Side-chain swaps in a minibinder against a DUF4783 protein

The target was a DUF4783 domain-containing protein from Bacteroidota.

Target sequence: MSLIISTILLFINVEISKAGDLPDGIVNSLKTGNAKELAKHFNANIDLTLIDKQEIYSKTQAELILKEFFSKNVPSNFTIIHQGEKEGSKYVIGNLTTSKGTFRVSLFLKSQDNTQVIHQLRIESGNE

Starting binder sequence: SPASKGEVDRYMSILKELLEIIKEKAPSMPKERVEVLMDLLKMGMDFLEFAERVLERAEKGNTAGLEFFRPEDFKETMGAAISMLLELL

Backbone model:
């Protein structure tokens, strides 16, 4: 193990825990392109990346932007590739299959009052 | 009291070091694992870039987004990202 990795662990004070399941409704919202249902899981302000544009949006703005994205890229499936969780923070990485191709989707969620809330959503072009 | 720019810079340096380790080990890893590692790294770096934008806007009086960067929440978020990266390396 590299000395650099050991040094990083000492400074970060990392705690490791098992991954949990993605909250109800998020997977289905992505599969069906239901921006309204997906936005119910958004934080009040969300870091949204669509392809080449990253910006902080309100929940309402993000819903409208995603509604337009899904209208042009109609989803038919969402498959989780990897997920992990630590102390109420969760990463989810998956592939979104659409009428215009496959996109890589990355989600960052935090637990708030026993509810998983999306703080970051990235949708980028997938690999060929 | 939100996280400082110094903390953001420190975590970015850590992620850049992890990037170099991933590059060094990539020839000996399955391609799909390298892709997952890069996705996680990108998410962590994007979170830090978000932090920089929020802190810069806060200097100008716009406090939207500062709630992501309370010290305990910031450590938890970056800890989770780094832990997941280290598990895959």
């Amino acid at each position: 193990m590299s000395l650099i990795i050991s040094t990083i662990l000492l400074f970060i004070n990392v705690e490791i825990s098992k991954a949990g399941d993605l909250p109800d409704g998020i997977v289905n919202s992505l599969k069906t392109g239901n921006a309204k249902e997906l936005a119910k899981h958004f934080n009040a302000n969300i870091d949204l990346t669509l392809i080449d544009k990253q910006e902080i949006y309100s929940k309402t703005q993000a819903e409208l932007i995603l509604k337009e994205f899904f209208s042009k890229n109609v989803p038919s499936n969402f498959t989780i590739i990897h997920q992990g969780e630590k102390e109420g923070s969760k990463y989810v990485i998956g592939n979104l299959t659409t009428s215009k191709g496959t996109f890589r989707v990355s989600l960052f969620l935090k637990s708030q009052d026993n509810t998983q809330v999306i703080h970051q959503l990235r949708i980028e072009s997938g690999n060929e | 009291s939100p996280a400082s720019k110094g903390e953001v810079d420190r975590y970015m340096s850590i992620l850049k070091e992890l990037l170099e380790i991933i590059k060094e080990k990539a020839p000996s890893m399955p391609k799909e694992r390298v892709e997952v590692l890069m996705d996680l790294l990108k998410m962590g770096m994007d979170f830090l870039e978000f932090a920089e934008r929020v802190l810069e806007r806060a200097e100008k009086g716009n406090t939207a987004g500062l709630e992501f960067f309370r010290p305990e929440d910031f450590k938890e978020t970056m800890g989770a990202a780094i832990s997941m990266l280290l598990e895959l390396l």

Nothing here was measured; the structures and the outcomes are all predictions.

The first candidate changed serine 83 to valine in the binder's third helix, and predicted affinity stayed about the same. The serine had only grazed the target's Val14, Ile16 and Lys86, whereas the valine rested against Lys86. That firmer contact apparently counted for little, and the starting design remained the running best.

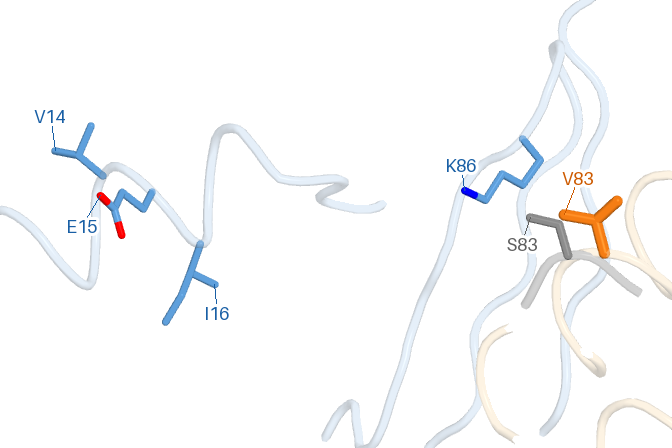
Serine 83 (gray) to valine (orange), with the target's Val14, Glu15, Ile16 and Lys86 in blue. These views use one predicted model apiece and draw its polar contacts as dashes; the discussion ignores those that don't recur across predictions.

Swapping phenylalanine 68 to aspartate, in a binder loop, left predicted binding essentially unchanged. The ring had lain against the target's Asn45 and His119; the aspartate instead made a backbone hydrogen bond to target Lys110 and a hydrogen bond to target Gln112. Binder Glu76 also came close to the like-charged target Glu87. Gains and losses may have cancelled, and the swap was not kept.

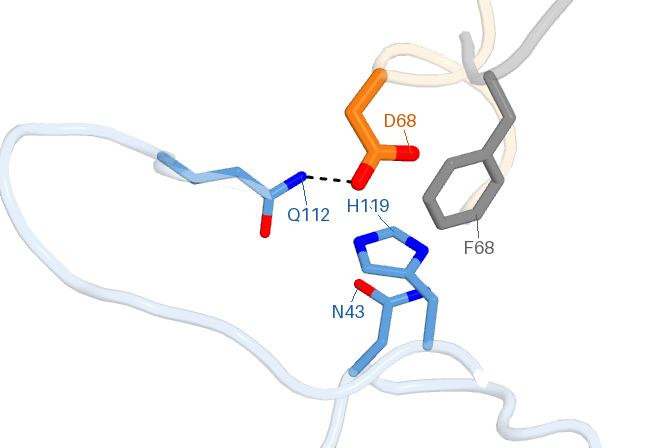
Phenylalanine 68 to aspartate, with the old binder laid onto the new pose and target Asn43, Gln112 and His119 shown.

In the second helix, glutamate 35 to arginine gave a predicted gain. The glutamate had scarcely reached the target's Arg104. The arginine lay along that side chain, despite their shared positive charge, and hydrogen-bonded to the backbone of target Ser125. Binder Glu32 now formed a salt bridge with Arg104, which may have made the two neighboring arginines tolerable. Other contacts shifted too, including the loss of the salt bridge between binder Arg57 and target Glu55. This candidate became the running best.

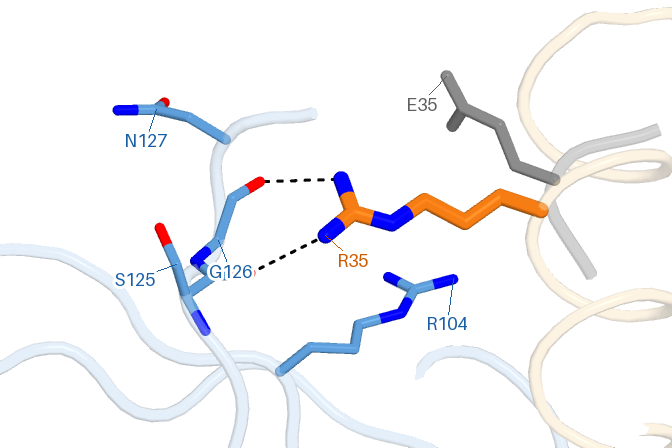
Glutamate 35 to arginine, beside the target's Arg104, Ser125, Gly126 and Asn127.

Farther along that helix, arginine 53 to valine made no real difference to predicted affinity. The arginine had only brushed target Gln54, and the valine found no lasting partner. Binder Arg57 recovered its salt bridge and binder Phe50 reached target Gln54 and Glu55, but Arg35 lost its hydrogen bond to the target backbone. The running best kept Arg53.

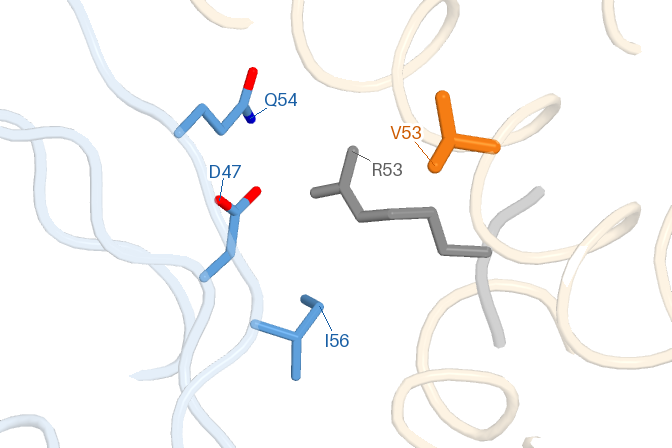
Arginine 53 to valine, with target Asp47, Gln54 and Ile56.

With methionine 84 to tryptophan, in the third helix, the binder was predicted to bind better. The methionine had covered Gly84, Glu85 and Tyr91 on the target's strands. The tryptophan held on to these and extended to the target's Lys86, Ser89, Lys90 and Phe108, while binder Ser83 settled against Lys86. A glycine in a strand leaves room above the backbone, and the broad, flat indole probably filled that space more fully. The swap joined Arg35 in the running best.

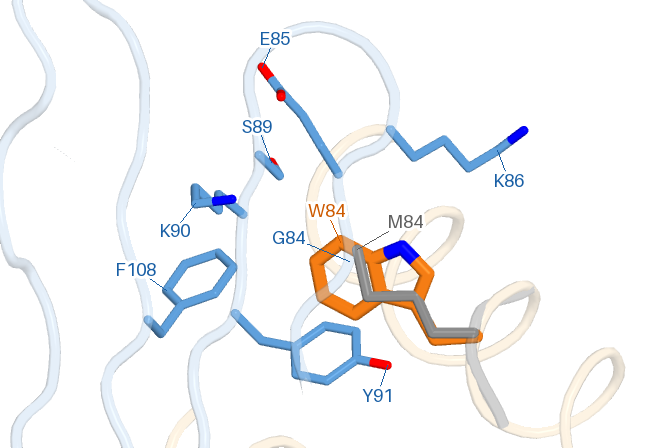
Methionine 84 to tryptophan, among the target's Gly84, Glu85, Lys86, Ser89, Lys90, Tyr91 and Phe108.

Leucine 40 to phenylalanine, in the second helix, brought a large predicted loss. The leucine had sat against the target's Tyr91 and Ile93. The variant could not be placed on the target with confidence, so there were no trustworthy new contacts to read. A rigid ring may simply not have fitted where the leucine did, and the candidate was dropped.

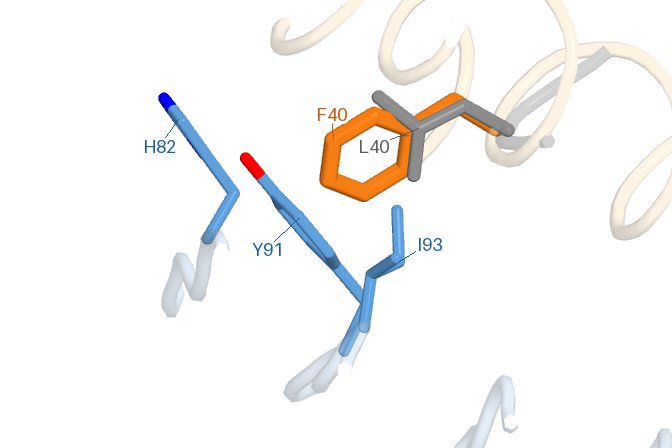
Leucine 40 to phenylalanine, with the variant laid onto the earlier design's pose near target His82, Tyr91 and Ile93.

The next candidate took alanine 81 to tyrosine, in the third helix, and predicted affinity increased greatly. The alanine had made no consistent contact with the target. The tyrosine reached across to lean on target Phe108 and hydrogen-bond to target Gln120, a pairing that suits an aromatic ring with a polar tip. Hydrogen bonds also appeared from binder Trp84 to the backbone of target Glu85 and between binder Asp46 and target Thr49. Filling an empty space seems to have tightened the surrounding interface as well. Tyr81 was carried forward.

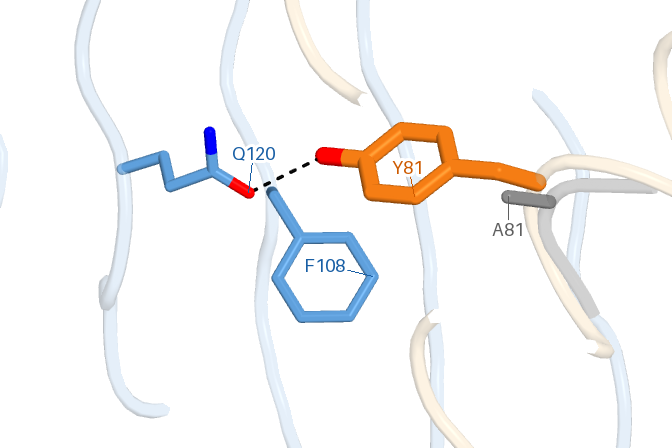
Alanine 81 to tyrosine, with the target's Phe108 and Gln120.

Back in the loop, phenylalanine 68 to leucine was predicted to bind about as well as the running best. The phenylalanine had been resting on target Asn45, while the smaller leucine only skimmed that residue and target Asn43. Loosening this contact seemed to cost little, and the swap was not adopted.

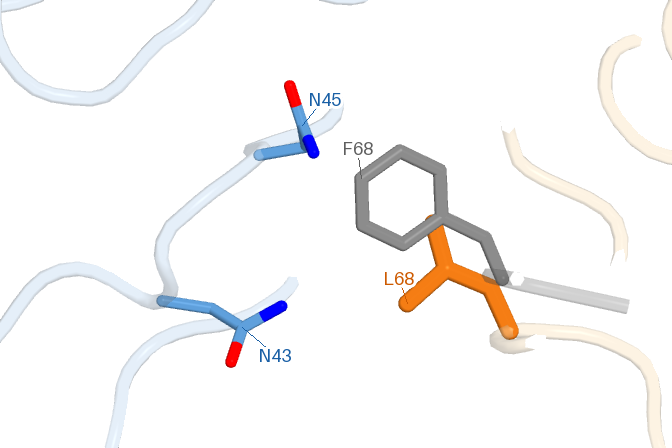
Phenylalanine 68 to leucine, near target Asn43 and Asn45.

Phenylalanine 68 to tyrosine produced neither a predicted gain nor a loss. The ring kept the contact with target Asn45 and added one with target His119, and the tyrosine hydrogen-bonded to the target's Asn43 and the backbone of Asn45. Such bonds may do little more than replace those the same groups make with water. Phe68 stayed in the running best.

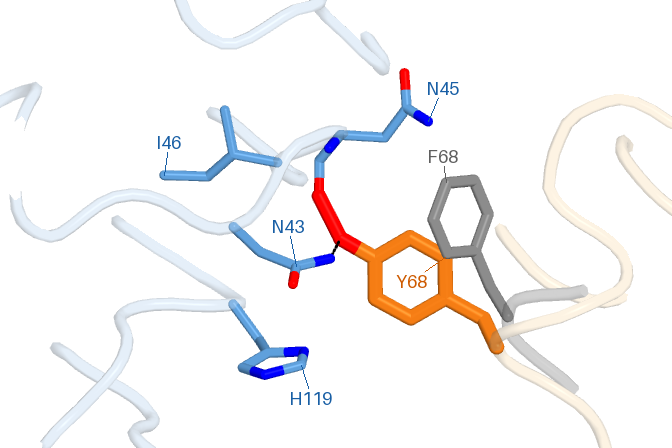
Phenylalanine 68 to tyrosine, with the target's Asn43, Asn45, Ile46 and His119.

Predicted binding held steady when the second helix had glutamate 32 swapped to aspartate. The glutamate had touched target Ile81 and formed the salt bridge with target Arg104; the aspartate, one methylene shorter, kept neither contact. That bridge therefore looked dispensable, perhaps because binder Asp39 also paired with Arg104. The running best was unchanged.

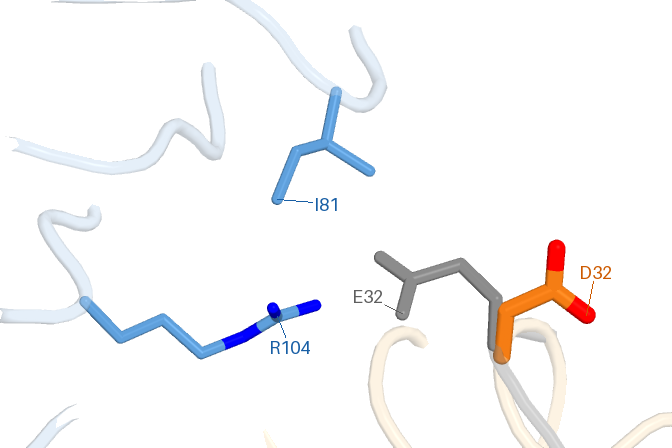
Glutamate 32 to aspartate, alongside target Ile81 and Arg104.

Changing tyrosine 81 to glycine was predicted to destabilize the complex. With the side chain went the contact with target Phe108 and the hydrogen bond to target Gln120, and binder Trp84 lost its bond to the backbone of target Glu85. Binder Leu88 did come to rest on target His82. Like alanine, glycine presumably left the space unfilled, and it is also a poor helix former. The tyrosine was retained.

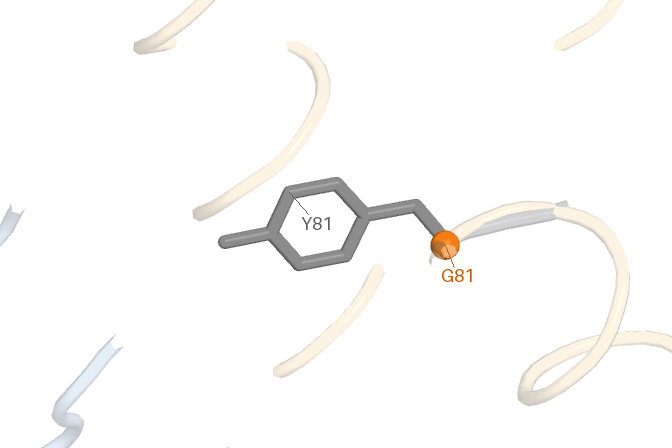
Tyrosine 81 to glycine, with the old binder laid onto the new pose.

For leucine 40 to tyrosine, predicted binding was far weaker. Where the leucine had met target Tyr91 and Ile93, the tyrosine kept Tyr91, left Ile93, and lay against target His82 with a hydrogen bond to it. Nearby binder residues picked up contacts, though binder Asp46 lost its bond to target Thr49. The contacts alone do not explain so large a loss. Together with the phenylalanine result, it suggested that an aromatic ring here disturbs how the helix sits on the strands. Leu40 stayed.

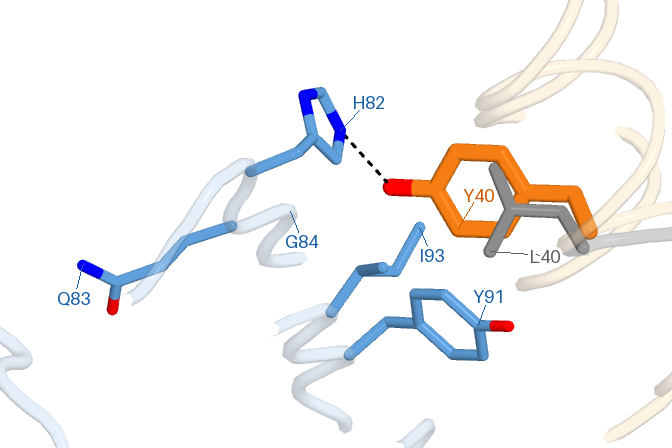
Leucine 40 to tyrosine, with the target's His82, Gln83, Gly84, Tyr91 and Ile93.

Aspartate 46 to asparagine, in the second helix, had no appreciable effect on predicted affinity. The amide preserved the hydrogen bond to target Thr49 and both the backbone hydrogen bond and the close contact with target Gln54. It gave up the salt bridge to target Arg122, and binder Leu40 slipped off target Ile93. The charge at this position was apparently not essential, but the running best kept its aspartate.

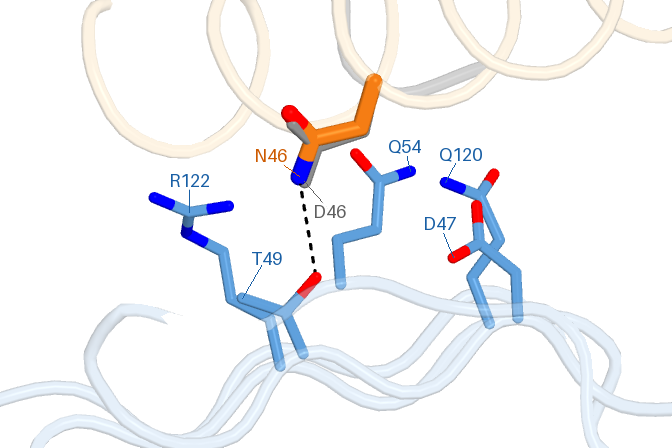
Aspartate 46 to asparagine, among target Asp47, Thr49, Gln54, Gln120 and Arg122.

Two turns earlier in the helix, aspartate 39 to glycine decreased predicted affinity. The aspartate had fitted against the target's Ile93 and Arg104 and formed a salt bridge with the latter, although it also sat near the negative charge of target Glu124. Glycine made no stable contact. The lost fit and charge pairing probably outweighed any relief from repulsion, and a more flexible helix may have added to the cost. The swap was rejected.

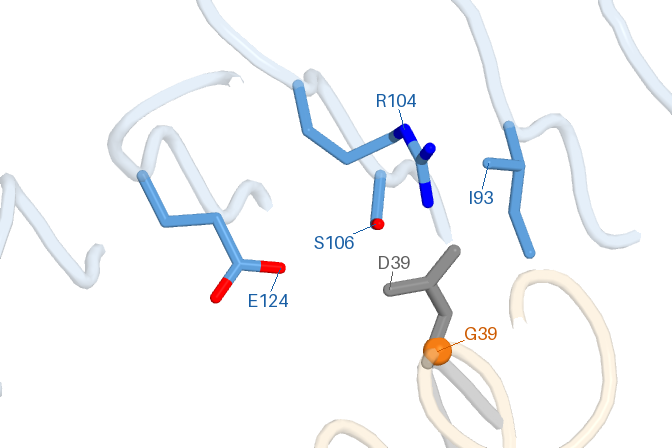
Aspartate 39 to glycine, with the target's Ile93, Arg104, Ser106 and Glu124.

A candidate with phenylalanine 50 to tryptophan, also in the second helix, came out level with the running best in predicted binding. The phenylalanine had leaned on target Ile56, and the larger ring added target Asn45 and Asp47. Elsewhere there were trades: binder Glu76 gained a salt bridge with target Lys110, for example, while binder Lys42 lost one with target Glu124. The extra bulk seemed to redistribute contacts without net benefit, and it was not carried forward.

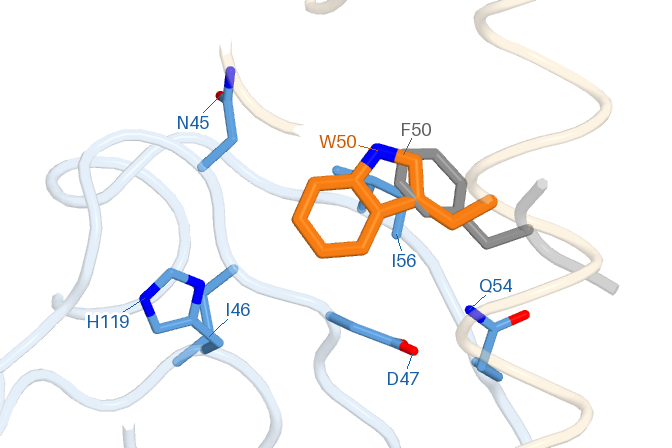
Phenylalanine 50 to tryptophan, near target Asn45, Asp47, Gln54, Ile56 and His119.

Near the end of the third helix, leucine 88 to threonine left predicted affinity where it was. The leucine had made only glancing contact with the target's His82 and Tyr91, and the threonine just brushed Tyr91. The position appeared too peripheral for this change to matter, and the running best stood.

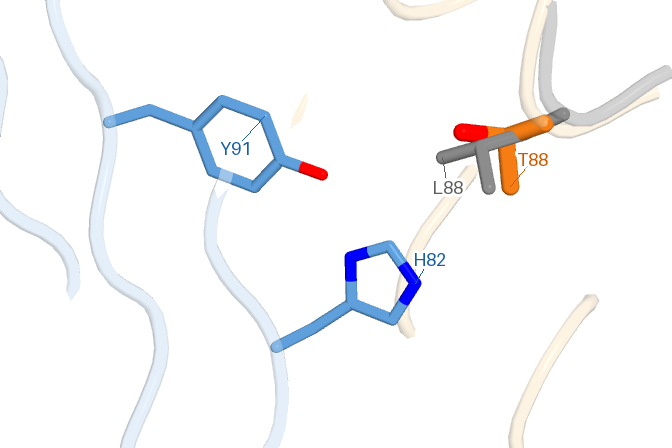
Leucine 88 to threonine, with target His82 and Tyr91.

After aspartate 39 to arginine, the binder was predicted to bind far worse. The arginine still lay against target Ile93 and Arg104, and it added a contact with target Ser106 and a salt bridge with target Glu124. But it put a positive charge beside the target's Arg104 and Arg122, where the aspartate had offered Arg104 a negative one. Binder Glu32 lost its salt bridge to Arg104, binder Arg35 no longer lay along it, and binder Leu40 left Ile93. Since this was worse than glycine, repulsion probably compounded the loss of the original salt bridge. Asp39 was kept.

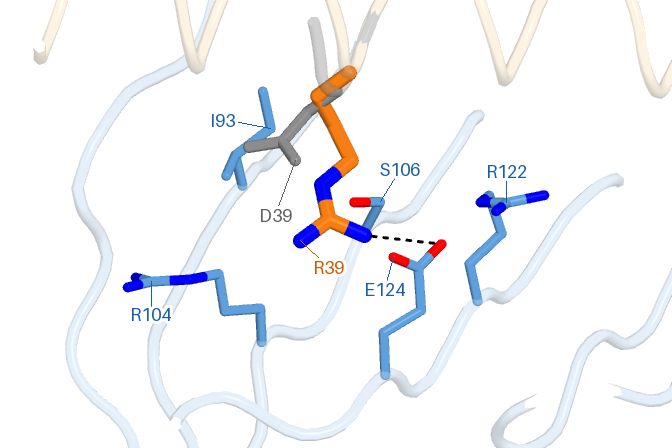
Aspartate 39 to arginine, among the target's Ile93, Arg104, Ser106, Arg122 and Glu124.

Swapping phenylalanine 50 to methionine was predicted to stabilize the complex. The ring had rested only on target Ile56, whereas the methionine also lay across the target's Asp47, Gln54 and Glu55. Binder Phe47 now met target Gln120, and binder Arg53 and Glu67 hydrogen-bonded to target Gln54 and Asn45, respectively. A slim, flexible side chain may have followed this surface better than either aromatic ring, letting its neighbors settle in. This candidate became the running best.

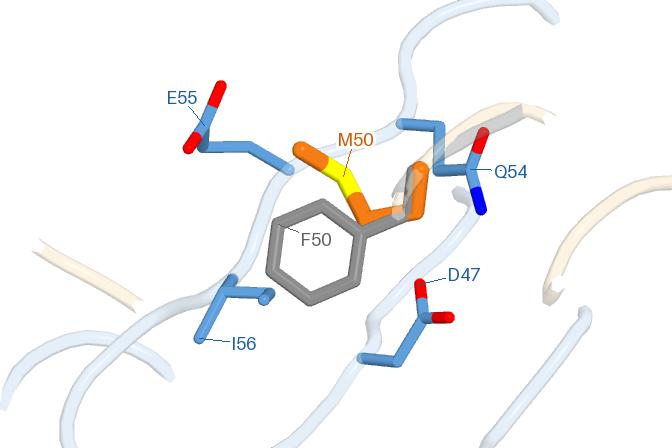
Phenylalanine 50 to methionine, with the old binder laid onto the new pose and target Asp47, Gln54, Glu55 and Ile56 shown.

One turn away, phenylalanine 47 to isoleucine was neutral for predicted binding. Both side chains sat against target Gln120, although binder Tyr81 lost some of its contact with that residue in the variant. An aromatic ring did not seem to be required here, and the swap was not taken up.

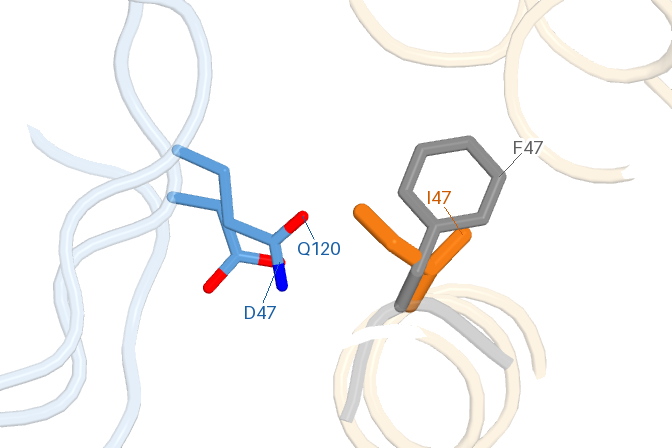
Phenylalanine 47 to isoleucine, with the target's Asp47 and Gln120.

The best design overall combined glutamate 35 to arginine, phenylalanine 50 to methionine, alanine 81 to tyrosine and methionine 84 to tryptophan. It was predicted to bind far better than the starting design, and its interface was modelled with confidence.

Final binder sequence: SPASKGEVDRYMSILKELLEIIKEKAPSMPKERVRVLMDLLKMGMDFLEMAERVLERAEKGNTAGLEFFRPEDFKETMGAYISWLLELL

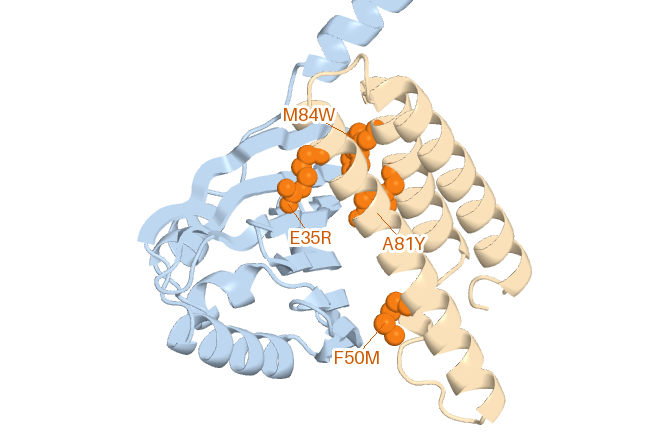
The whole final complex, with the target in pale blue, the binder in pale orange and the side chains that differ from the start as orange spheres.

Against this target, the predictions favored a binder whose second and third helices cover the strands closely. On the third helix, that meant large aromatics: a tyrosine at 81 to reach target Phe108 and Gln120, and a tryptophan at 84 to spread over the surface around target Gly84 and Tyr91. On the second helix, it meant nonaromatic hydrophobic side chains at two places: leucine at 40 against target Tyr91 and Ile93, and methionine at 50 across target Asp47 and Gln54 through Ile56. Around target Arg104, they favored an aspartate at 39 and an arginine at 35, so the preferred charge depended on the exact position.

The swaps tried at binder positions 32, 46, 47, 53, 68, 83 and 88 made little predicted difference, even when they added a hydrogen bond or removed a salt bridge. The predictions argued against leaving a very small residue at 81 or a glycine at 39, and most strongly against an aromatic ring at 40 or a positive side chain at 39.